Student: A tryptophan sits among the helices at the binding site of this Brevundimonas sigma factor, along with phenylalanines and several charged residues. What does a nanobody need to recognize such a surface?

The target: MIQTFARTVLGFMDGQVSTLQRIRPPVTAMGGEHDRLIEAVALRRDREAFARLFEHFAPRLKAYLMKAGAPAGAAEDFAQDAMLTVWRKAELFDSSKARAATWIFTIAR

The starting nanobody: EVQLVESGGGLVQAGGSLRLSCVASGITISNGVLAWYRQPPGNERDWVATIIGSSTFYADSVKGRFTVSRDNAKNTLYLQMNSLEPEDTATYYCWDPERNIWGQGTLVTVSS

Folding the sequences together gives this model.
């Protein structure tokens, strides 16, 4: 039989890893907290994590769009649409490929 | 069937107050993400406020004057509007962005 399969993953970790072969995406000093917030939304639909992302990024998206020439109302509306997309598509975020800020601004375009 | 129905709009003088209600049916809105938008006559919809769980966020034009809240027992979202100005004249809509469901709107007219 295959009990060797502890392997697994689950338990076999051993070493200092103790076992929990949890996936911990790599983070950098910049934006690591926000990466974890998106992951919490993706894994658990964590509304408080989303509120923190919203508080941080919605005004920054609006400001960015206004600097690019959008009227304030249109910039606000677009920032809201982008944050809705973050809420809906959080499971597509991959911190090993992009930081939260880069990913969120790419959704906004 | 899932519906959002706004009420509480009307004619009010500048400086006055109104409380709008948005009653949800077919869904439970507790702790969800909900928003208020408004459409001034002849213009596009503008964001007004969002509630996410217990956190609230407001457009700059309404901060300090408008308060969004939720009553989970009544499955109702509220918008308290104080110190109303003529520029607040609009049809106000509540929105469930996750399901992309809008209410039919309630008209607020602020006279000077």
């Amino acid at each position: 039989m295959i009990q060797t399969f502890a392997r697994t993953v689950l338990g076999f970790m051993d070493g200092q890893v103790s076992t929990l072969q949890r996936i911990r995406p790599p983070v950098t000093a910049m934006g690591g907290e926000h990466d974890r917030l998106i992951e919490a939304v993706a894994l658990r639909r964590d509304r408080e994590a989303f509120a923190r992302l919203f508080e941080h990024f919605a005004p920054r998206l609006k400001a960015y769009l206004m600097k690019a020439g959008a009227p304030a109302g249109a910039a606000e509306d677009f920032a809201q649409d982008a944050m809705l997309t973050v809420w809906r598509k959080a499971e597509l975020f991959d911190s090993s490929k992009a930081r939260a800020a880069t990913w969120i601004f790419t959704i906004a375009r | 069937e899932v519906q959002l129905v706004e009420s509480g709009g009307g004619l009010v003088q500048a400086g006055g107050s109104l409380r709008l209600s948005c009653v949800a049916s077919g869904i439970t809105i507790s702790n969800g993400v909900l928003a208020w938008y408004r459409q001034p006559p002849g213009n596009e919809r503008d964001w007004v406020a969002t509630i996410i769980g217990s956190s609230t966020f407001y457009a700059d034009s309404v901060k300090g004057r408008f308060t969004v809240s939720r009553d989970n027992a009544k499955n109702t979202l509220y918008l308290q509007m104080n110190s109303l100005e003529p520029e607040d004249t609009a049809t106000y809509y509540c929105w469930d962005p996750e399901r992309n469901i809008w209410g039919q709107g309630t008209l607020v007219t602020v006279s000077s």

Tutor: Every structure and binding judgment here is predicted, not measured. Numbering runs sequentially along each chain, without an antibody scheme. That tryptophan is the target's Trp87, met by the binder's CDR1 loop. CDR2 covers target Ala51 and Phe54, CDR3 reaches target Leu84, and the framework lies against target Glu76 and Gln80.

Student: The first round makes three swaps in the binder, Asn31Ile + Phe57Val + Glu98Pro. Asn31 has a backbone hydrogen bond to target Arg47, Phe57 rests on target Ala51, Phe54 and Glu55, and Glu98 grazes target Trp87. How does affinity change?

Tutor: It is predicted to fall sharply, and no reliable binding arrangement emerges. Valine offers less surface than a ring and proline constrains the backbone, but no single swap can be blamed.

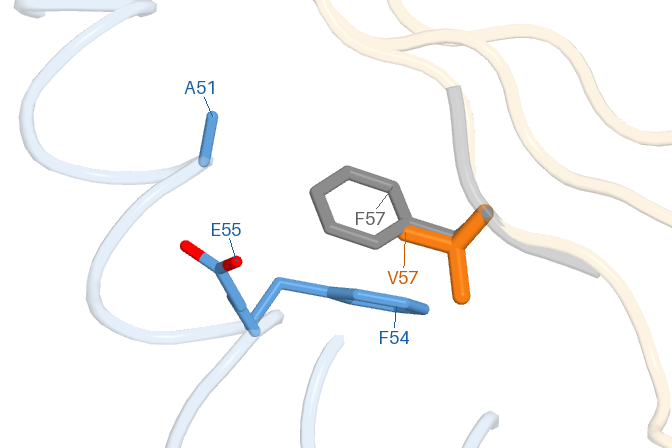
Phe57Val, with the variant laid onto the earlier pose, shows the old side chain in gray, the new in orange, and target Ala51, Phe54 and Glu55 in blue. These views use one predicted model apiece and draw its polar contacts as dashes; the text counts only contacts that most of the models share.

Student: In CDR2, Ile52 nestles against target Arg47, Phe50, Ala51 and Phe54. Would Ile52Met be preferred over the starting design?

Tutor: No, the starting design is predicted to bind better. The variant's placement is uncertain. Methionine is also hydrophobic, so this spot may depend on isoleucine's compact, branched shape.

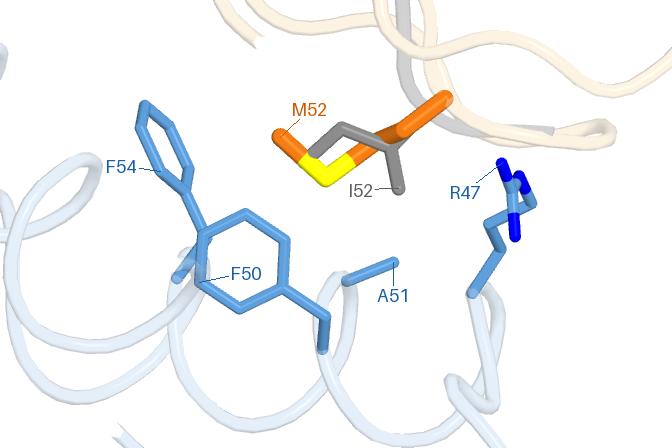
Ile52Met is shown with target Arg47, Phe50, Ala51 and Phe54.

Student: Val33, in CDR1, touches target Phe50 and Trp87. True or false: with Val33Phe, the nanobody no longer binds as well.

Tutor: False; predicted binding is far better, and this becomes the current lead. Phe33 meets the same aromatic residues, probably covering them more fully. Elsewhere, binder Ser54 gains a backbone hydrogen bond to target Glu48, and binder Glu98 a salt bridge with target Arg47.

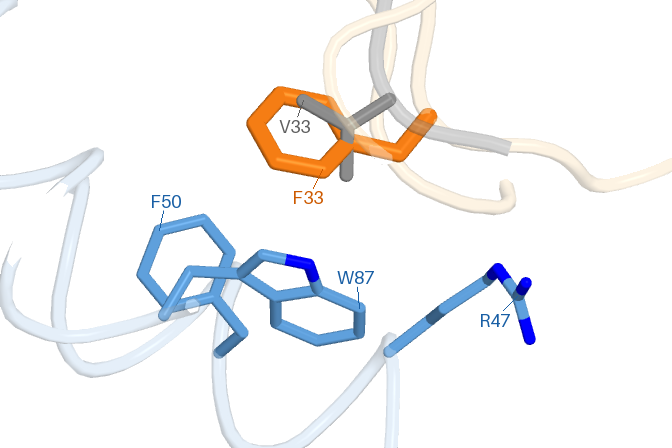
Val33Phe is shown with target Arg47, Phe50 and Trp87.

Student: Phe57Leu replaces the CDR2 ring lying on target Ala51, Phe54 and Glu55. Does it compromise recognition?

Tutor: Yes, severely, in the prediction. Leucine still reaches target Phe54 and Glu55 but loses Ala51. A broad, flat ring seems to span this stretch of helix better.

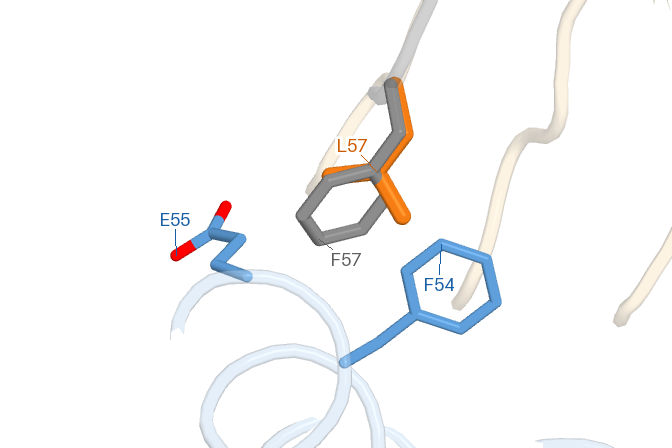
Phe57Leu appears beside target Phe54 and Glu55, with the old binder laid onto the new pose.

Student: Asn100, in CDR3, only brushes target Arg88. Will Asn100Asp let the binder engage more strongly?

Tutor: No, it is expected to bind about as strongly, so Asn100 stays. Aspartate could pair with arginine in principle, but the contact remains marginal and no salt bridge appears.

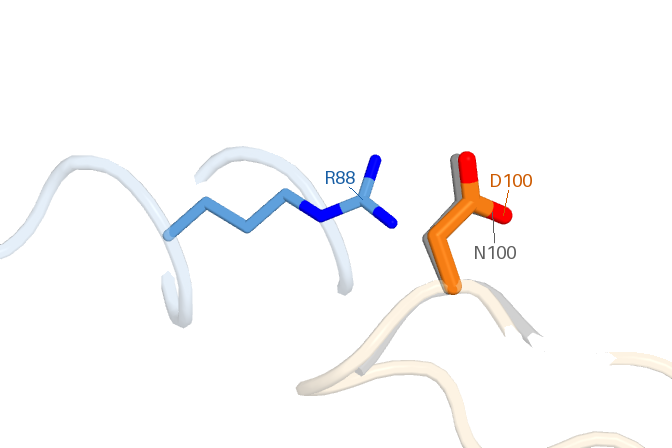
Asn100Asp is shown with target Arg88.

Student: Trp95, also in CDR3, leans on target Leu84. Is Trp95Tyr a gain or a loss for binding?

Tutor: A predicted gain, and it joins Phe33 in the current lead. Tyr95 trades the leucine contact for a hydrogen bond to target Arg88. Its hydroxyl may suit this polar border of the hydrophobic patch.

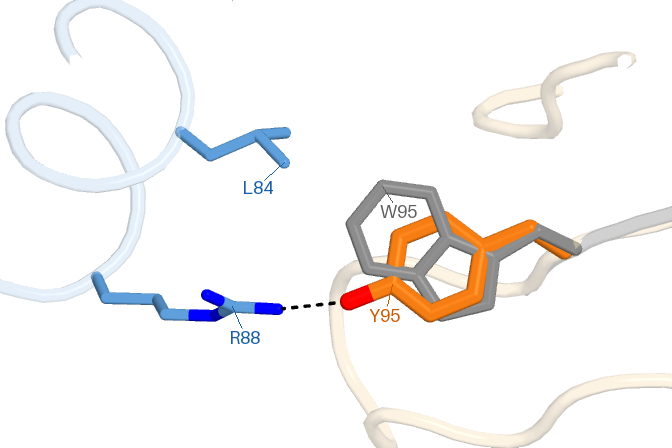
Trp95Tyr is shown with target Leu84 and Arg88.

Student: Gly32, in CDR1, scarcely reaches target Arg47. How does Gly32His change affinity?

Tutor: Computed affinity is about unchanged, and the current lead keeps glycine. Histidine makes only the same glancing contact, so its ring apparently adds little here.

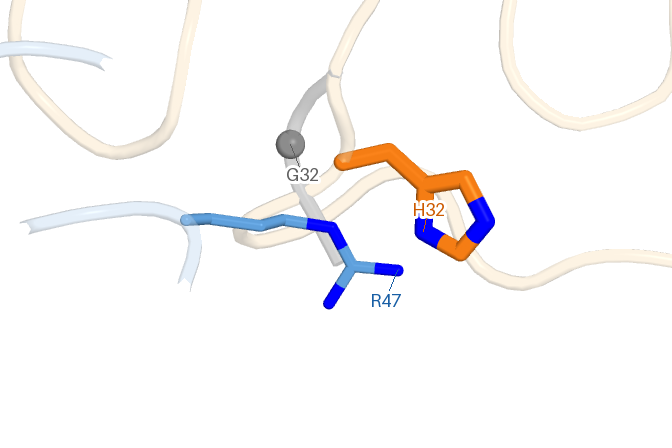
Gly32His is shown with target Arg47.

Student: Next comes Phe33Leu + Ser54Asn + Ala59Gln. In the current lead, Phe33 contacts target Phe50, Leu84 and Trp87, while CDR2's Ser54 and Ala59 skim target Glu48 and Glu76, respectively. Would this variant be preferred?

Tutor: No, the current lead is predicted to bind far better. Leu33 misses target Leu84, and the other new side chains remain peripheral. Binder Ser55 loses a hydrogen bond to target Arg52, and binder Asp60 its backbone hydrogen bond to target Glu76. Removing the ring is a plausible cause, though this round doesn't isolate it.

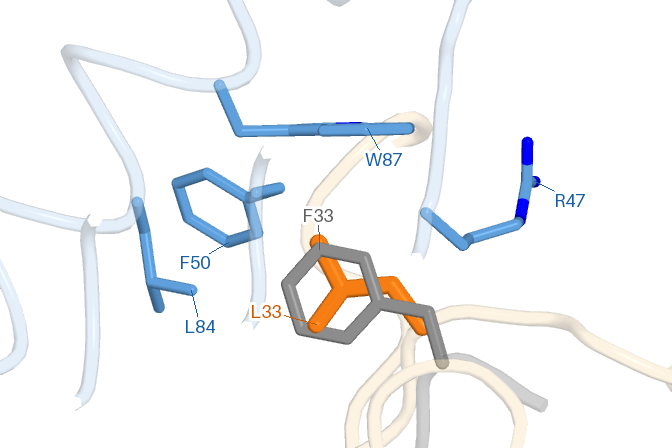
Phe33Leu is shown with target Arg47, Phe50, Leu84 and Trp87.

Student: Phe33Met + Tyr95His + Pro97Arg changes that same ring, the tyrosine bonded to target Arg88, and a CDR3 proline that touches target Leu84 and has a backbone hydrogen bond to Arg88. True or false: this binds less well than the current lead.

Tutor: True, modelled binding is weaker. Met33 keeps target Phe50 and Trp87, His95 finds no steady partner, and Arg97 retains the backbone bond while adding a hydrogen bond to the backbone of target Gln80. None now rests against target Leu84, and binder Asp60 loses its contacts with target Lys62 and Glu76. Either loss could matter.

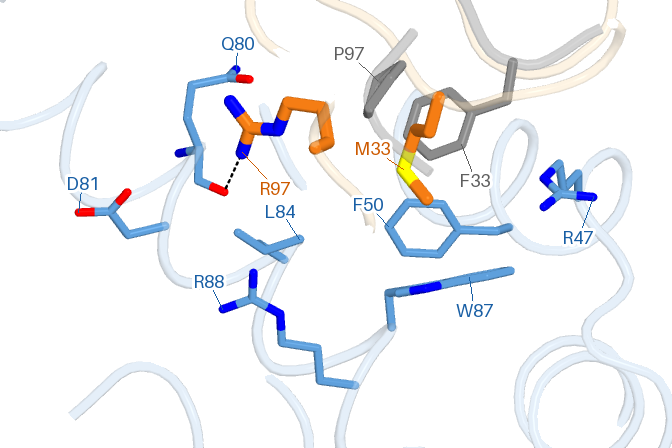
Phe33Met + Pro97Arg is shown with target Arg47, Phe50, Gln80, Asp81, Leu84, Trp87 and Arg88.

Student: Pro97Ile alone replaces the proline beside target Leu84 and Arg88. Does it compromise recognition?

Tutor: No, predicted recognition is essentially unaffected, and the swap isn't kept. Isoleucine preserves both contacts, suggesting that another nonpolar residue can do proline's job. Binder Thr50 and Ser55 lose their respective contacts with target Phe54 and Arg52, at no evident net cost.

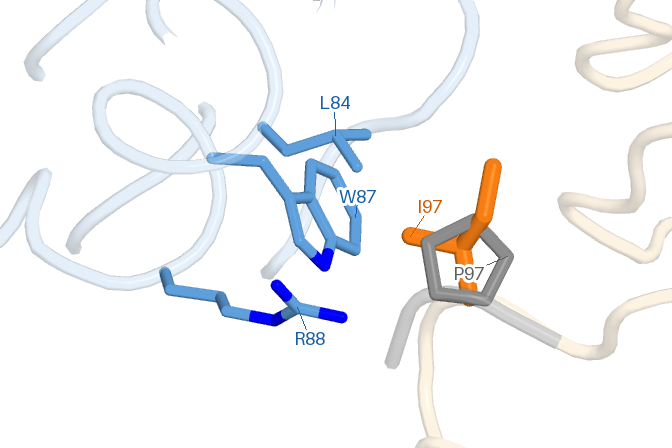
Pro97Ile is shown with target Leu84, Trp87 and Arg88.

Student: Phe33Asp puts an acid where the ring meets target Phe50, Leu84 and Trp87. Will the binder engage more strongly?

Tutor: No, far less strongly by prediction, with no dependable bound position. Burying a carboxylate among hydrophobic side chains would strip away its water with little compensation, which likely explains the drop.

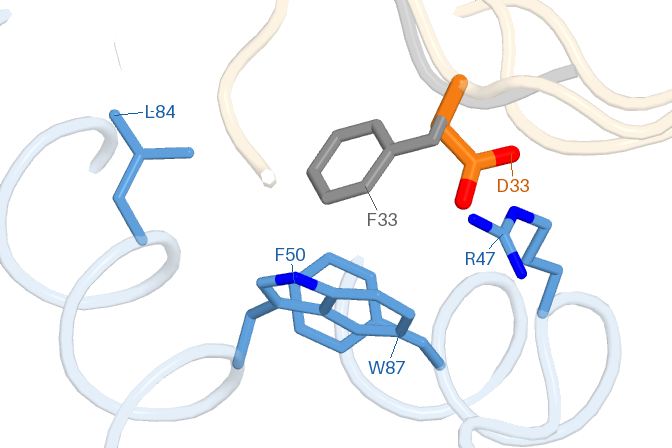
Phe33Asp appears with target Arg47, Phe50, Leu84 and Trp87, with the variant laid onto the earlier pose.

Student: Ile52Phe brings a ring to the position touching target Arg47, Phe50, Ala51 and Phe54. Gain or loss?

Tutor: A large predicted loss, and the binder cannot be placed with confidence. Aromatic neighbors don't guarantee room for another ring. Together with the methionine result, this suggests a snug fit around isoleucine.

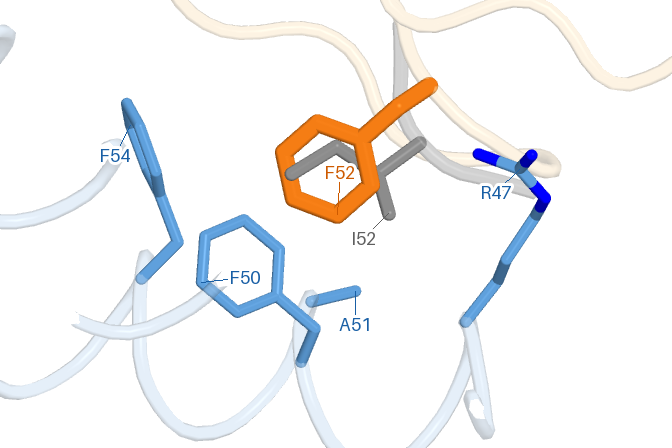
Ile52Phe is shown with target Arg47, Phe50, Ala51 and Phe54.

Student: Phe33Tyr adds a hydroxyl to the ring against target Phe50, Leu84 and Trp87. How does that change affinity?

Tutor: Expected affinity stays about level, so the current lead stands. Tyr33 keeps target Phe50 and Trp87 but not Leu84. Binder Trp47 also slips off target Phe54, and binder Tyr95 loses its bond to target Arg88. Retaining the aromatic packing may be what counts, and that hydrogen bond looks dispensable here.

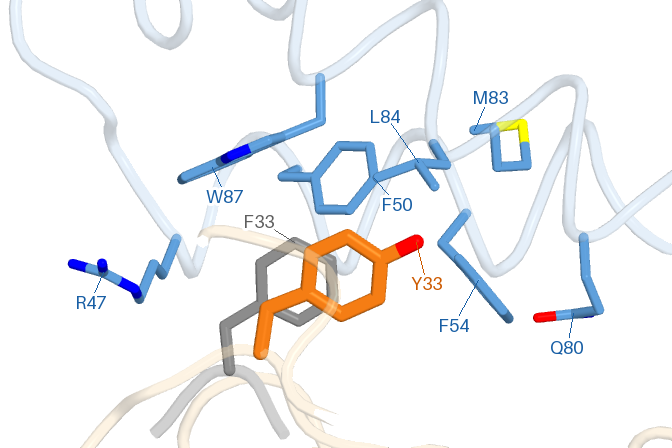
Phe33Tyr is shown with target Arg47, Phe50, Phe54, Gln80, Met83, Leu84 and Trp87.

Student: Now take Gly32His + Phe33Tyr + Pro97Val. The glycine grazes target Arg47, the phenylalanine covers target Phe50, Leu84 and Trp87, and the proline meets target Leu84 and Arg88. Would this variant be preferred?

Tutor: Yes, it is predicted to bind better, and all three swaps enter the current lead. Tyr33 reaches all of phenylalanine's partners, His32 stays marginal, and Val97 touches target Leu84 without the backbone bond to Arg88. Binder Ser55 loses its bond to target Arg52. These contacts don't explain the gain. The first two swaps are neutral separately and valine is untested alone, so it could be valine or the combination.

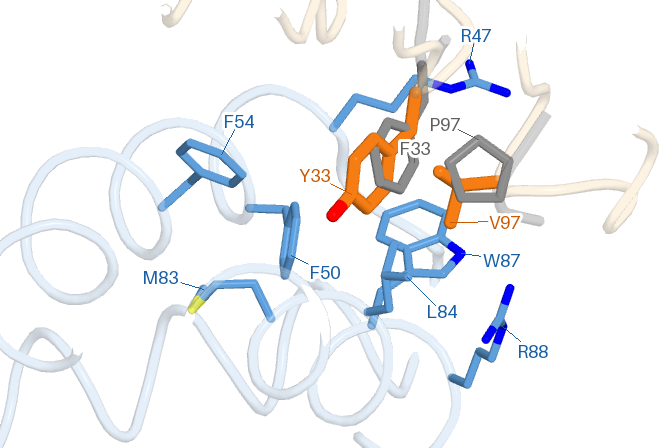
Phe33Tyr + Pro97Val is shown with target Arg47, Phe50, Phe54, Met83, Leu84, Trp87 and Arg88.

Student: Phe57Trp enlarges the ring on target Ala51, Phe54 and Glu55. True or false: the binder no longer binds as well.

Tutor: False; modelled binding is about as good, and Phe57 stays. Tryptophan keeps those partners and hydrogen bonds to target Glu55. Binder Asn100 gains a hydrogen bond to target Arg88, while binder Ile52 loses touch with target Phe54. The changes may offset one another.

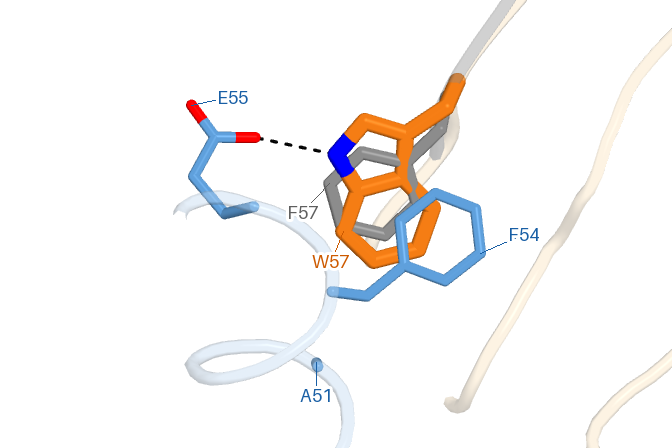
Phe57Trp is shown with target Ala51, Phe54 and Glu55.

Student: Glu98, in CDR3, now forms a salt bridge with target Arg47 and lies against target Trp87. Will Glu98Ile let the binder engage more strongly?

Tutor: No, predicted binding is much weaker, and no trustworthy complex emerges. Isoleucine might cover a tryptophan, but it cannot pair with arginine's charge, so the missing salt bridge is a likely cause.

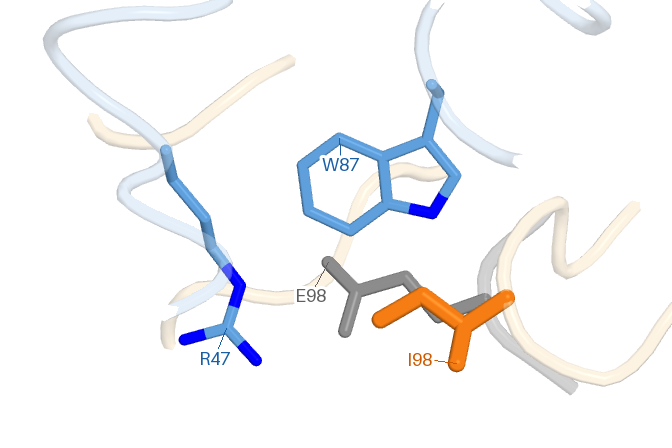
Glu98Ile appears with target Arg47 and Trp87, with the variant laid onto the earlier pose.

Student: Consider Tyr33His + Ile52Gln + Ser55Gly. Tyr33 covers target Phe50, Leu84 and Trp87; Ile52 meets target Arg47, Phe50, Ala51 and Phe54; and Ser55, in CDR2, brushes target Ala51. Will this engage more strongly?

Tutor: No, it is expected to bind far less strongly, and its position on the target is unresolved. Histidine and glutamine bring more polar groups to a hydrophobic surface, and glycine may loosen the loop, but their effects can't be separated.

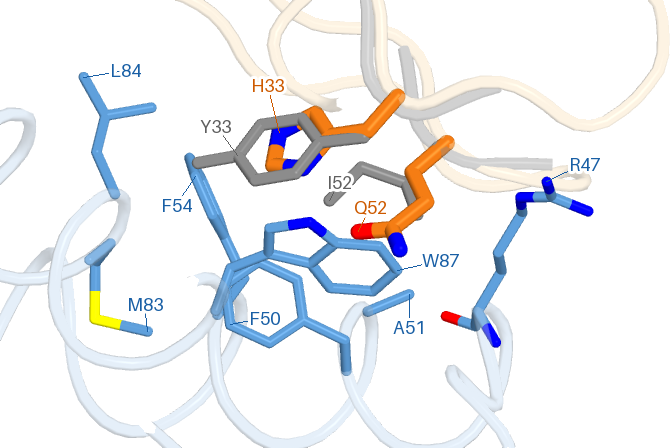
Tyr33His + Ile52Gln appears with target Arg47, Phe50, Ala51, Phe54, Met83, Leu84 and Trp87, with the variant laid onto the earlier pose.

Student: Which design comes out best overall?

Tutor: The one carrying Gly32His + Val33Tyr + Trp95Tyr + Pro97Val relative to the start. It is predicted to bind far better than the starting nanobody, with a confidently modelled interface.

Its sequence: EVQLVESGGGLVQAGGSLRLSCVASGITISNHYLAWYRQPPGNERDWVATIIGSSTFYADSVKGRFTVSRDNAKNTLYLQMNSLEPEDTATYYCYDVERNIWGQGTLVTVSS

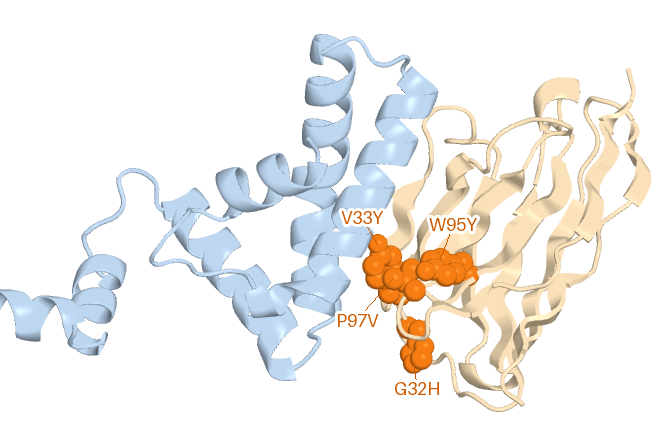
The whole final complex shows the target in pale blue and the binder in pale orange, with side chains that differ from the start as orange spheres.

Student: So what does this target want from a binder?

Tutor: The predictions favor a well-fitted hydrophobic center. Binder position 33 does best with phenylalanine or tyrosine against target Phe50, Leu84 and Trp87. Position 52 favors isoleucine beside target Phe50 and Ala51, and position 57 an aromatic ring, phenylalanine or tryptophan, across target Ala51, Phe54 and Glu55.

In CDR3, they favor glutamate at 98 to pair with target Arg47, tyrosine over tryptophan at 95 near target Leu84 and Arg88, and a nonpolar residue at 97 against that leucine. The binder's framework Trp47 covers target Phe54, Glu76 and Gln80, and its Asp60 pairs with target Lys62, though no swap tests either. Single swaps at the fringe, at binder positions 32 and 100, make little predicted difference.

The predictions argue against an acid at binder position 33, methionine or phenylalanine at 52, a smaller aliphatic residue at 57, and trading the glutamate at 98 for a hydrophobic side chain.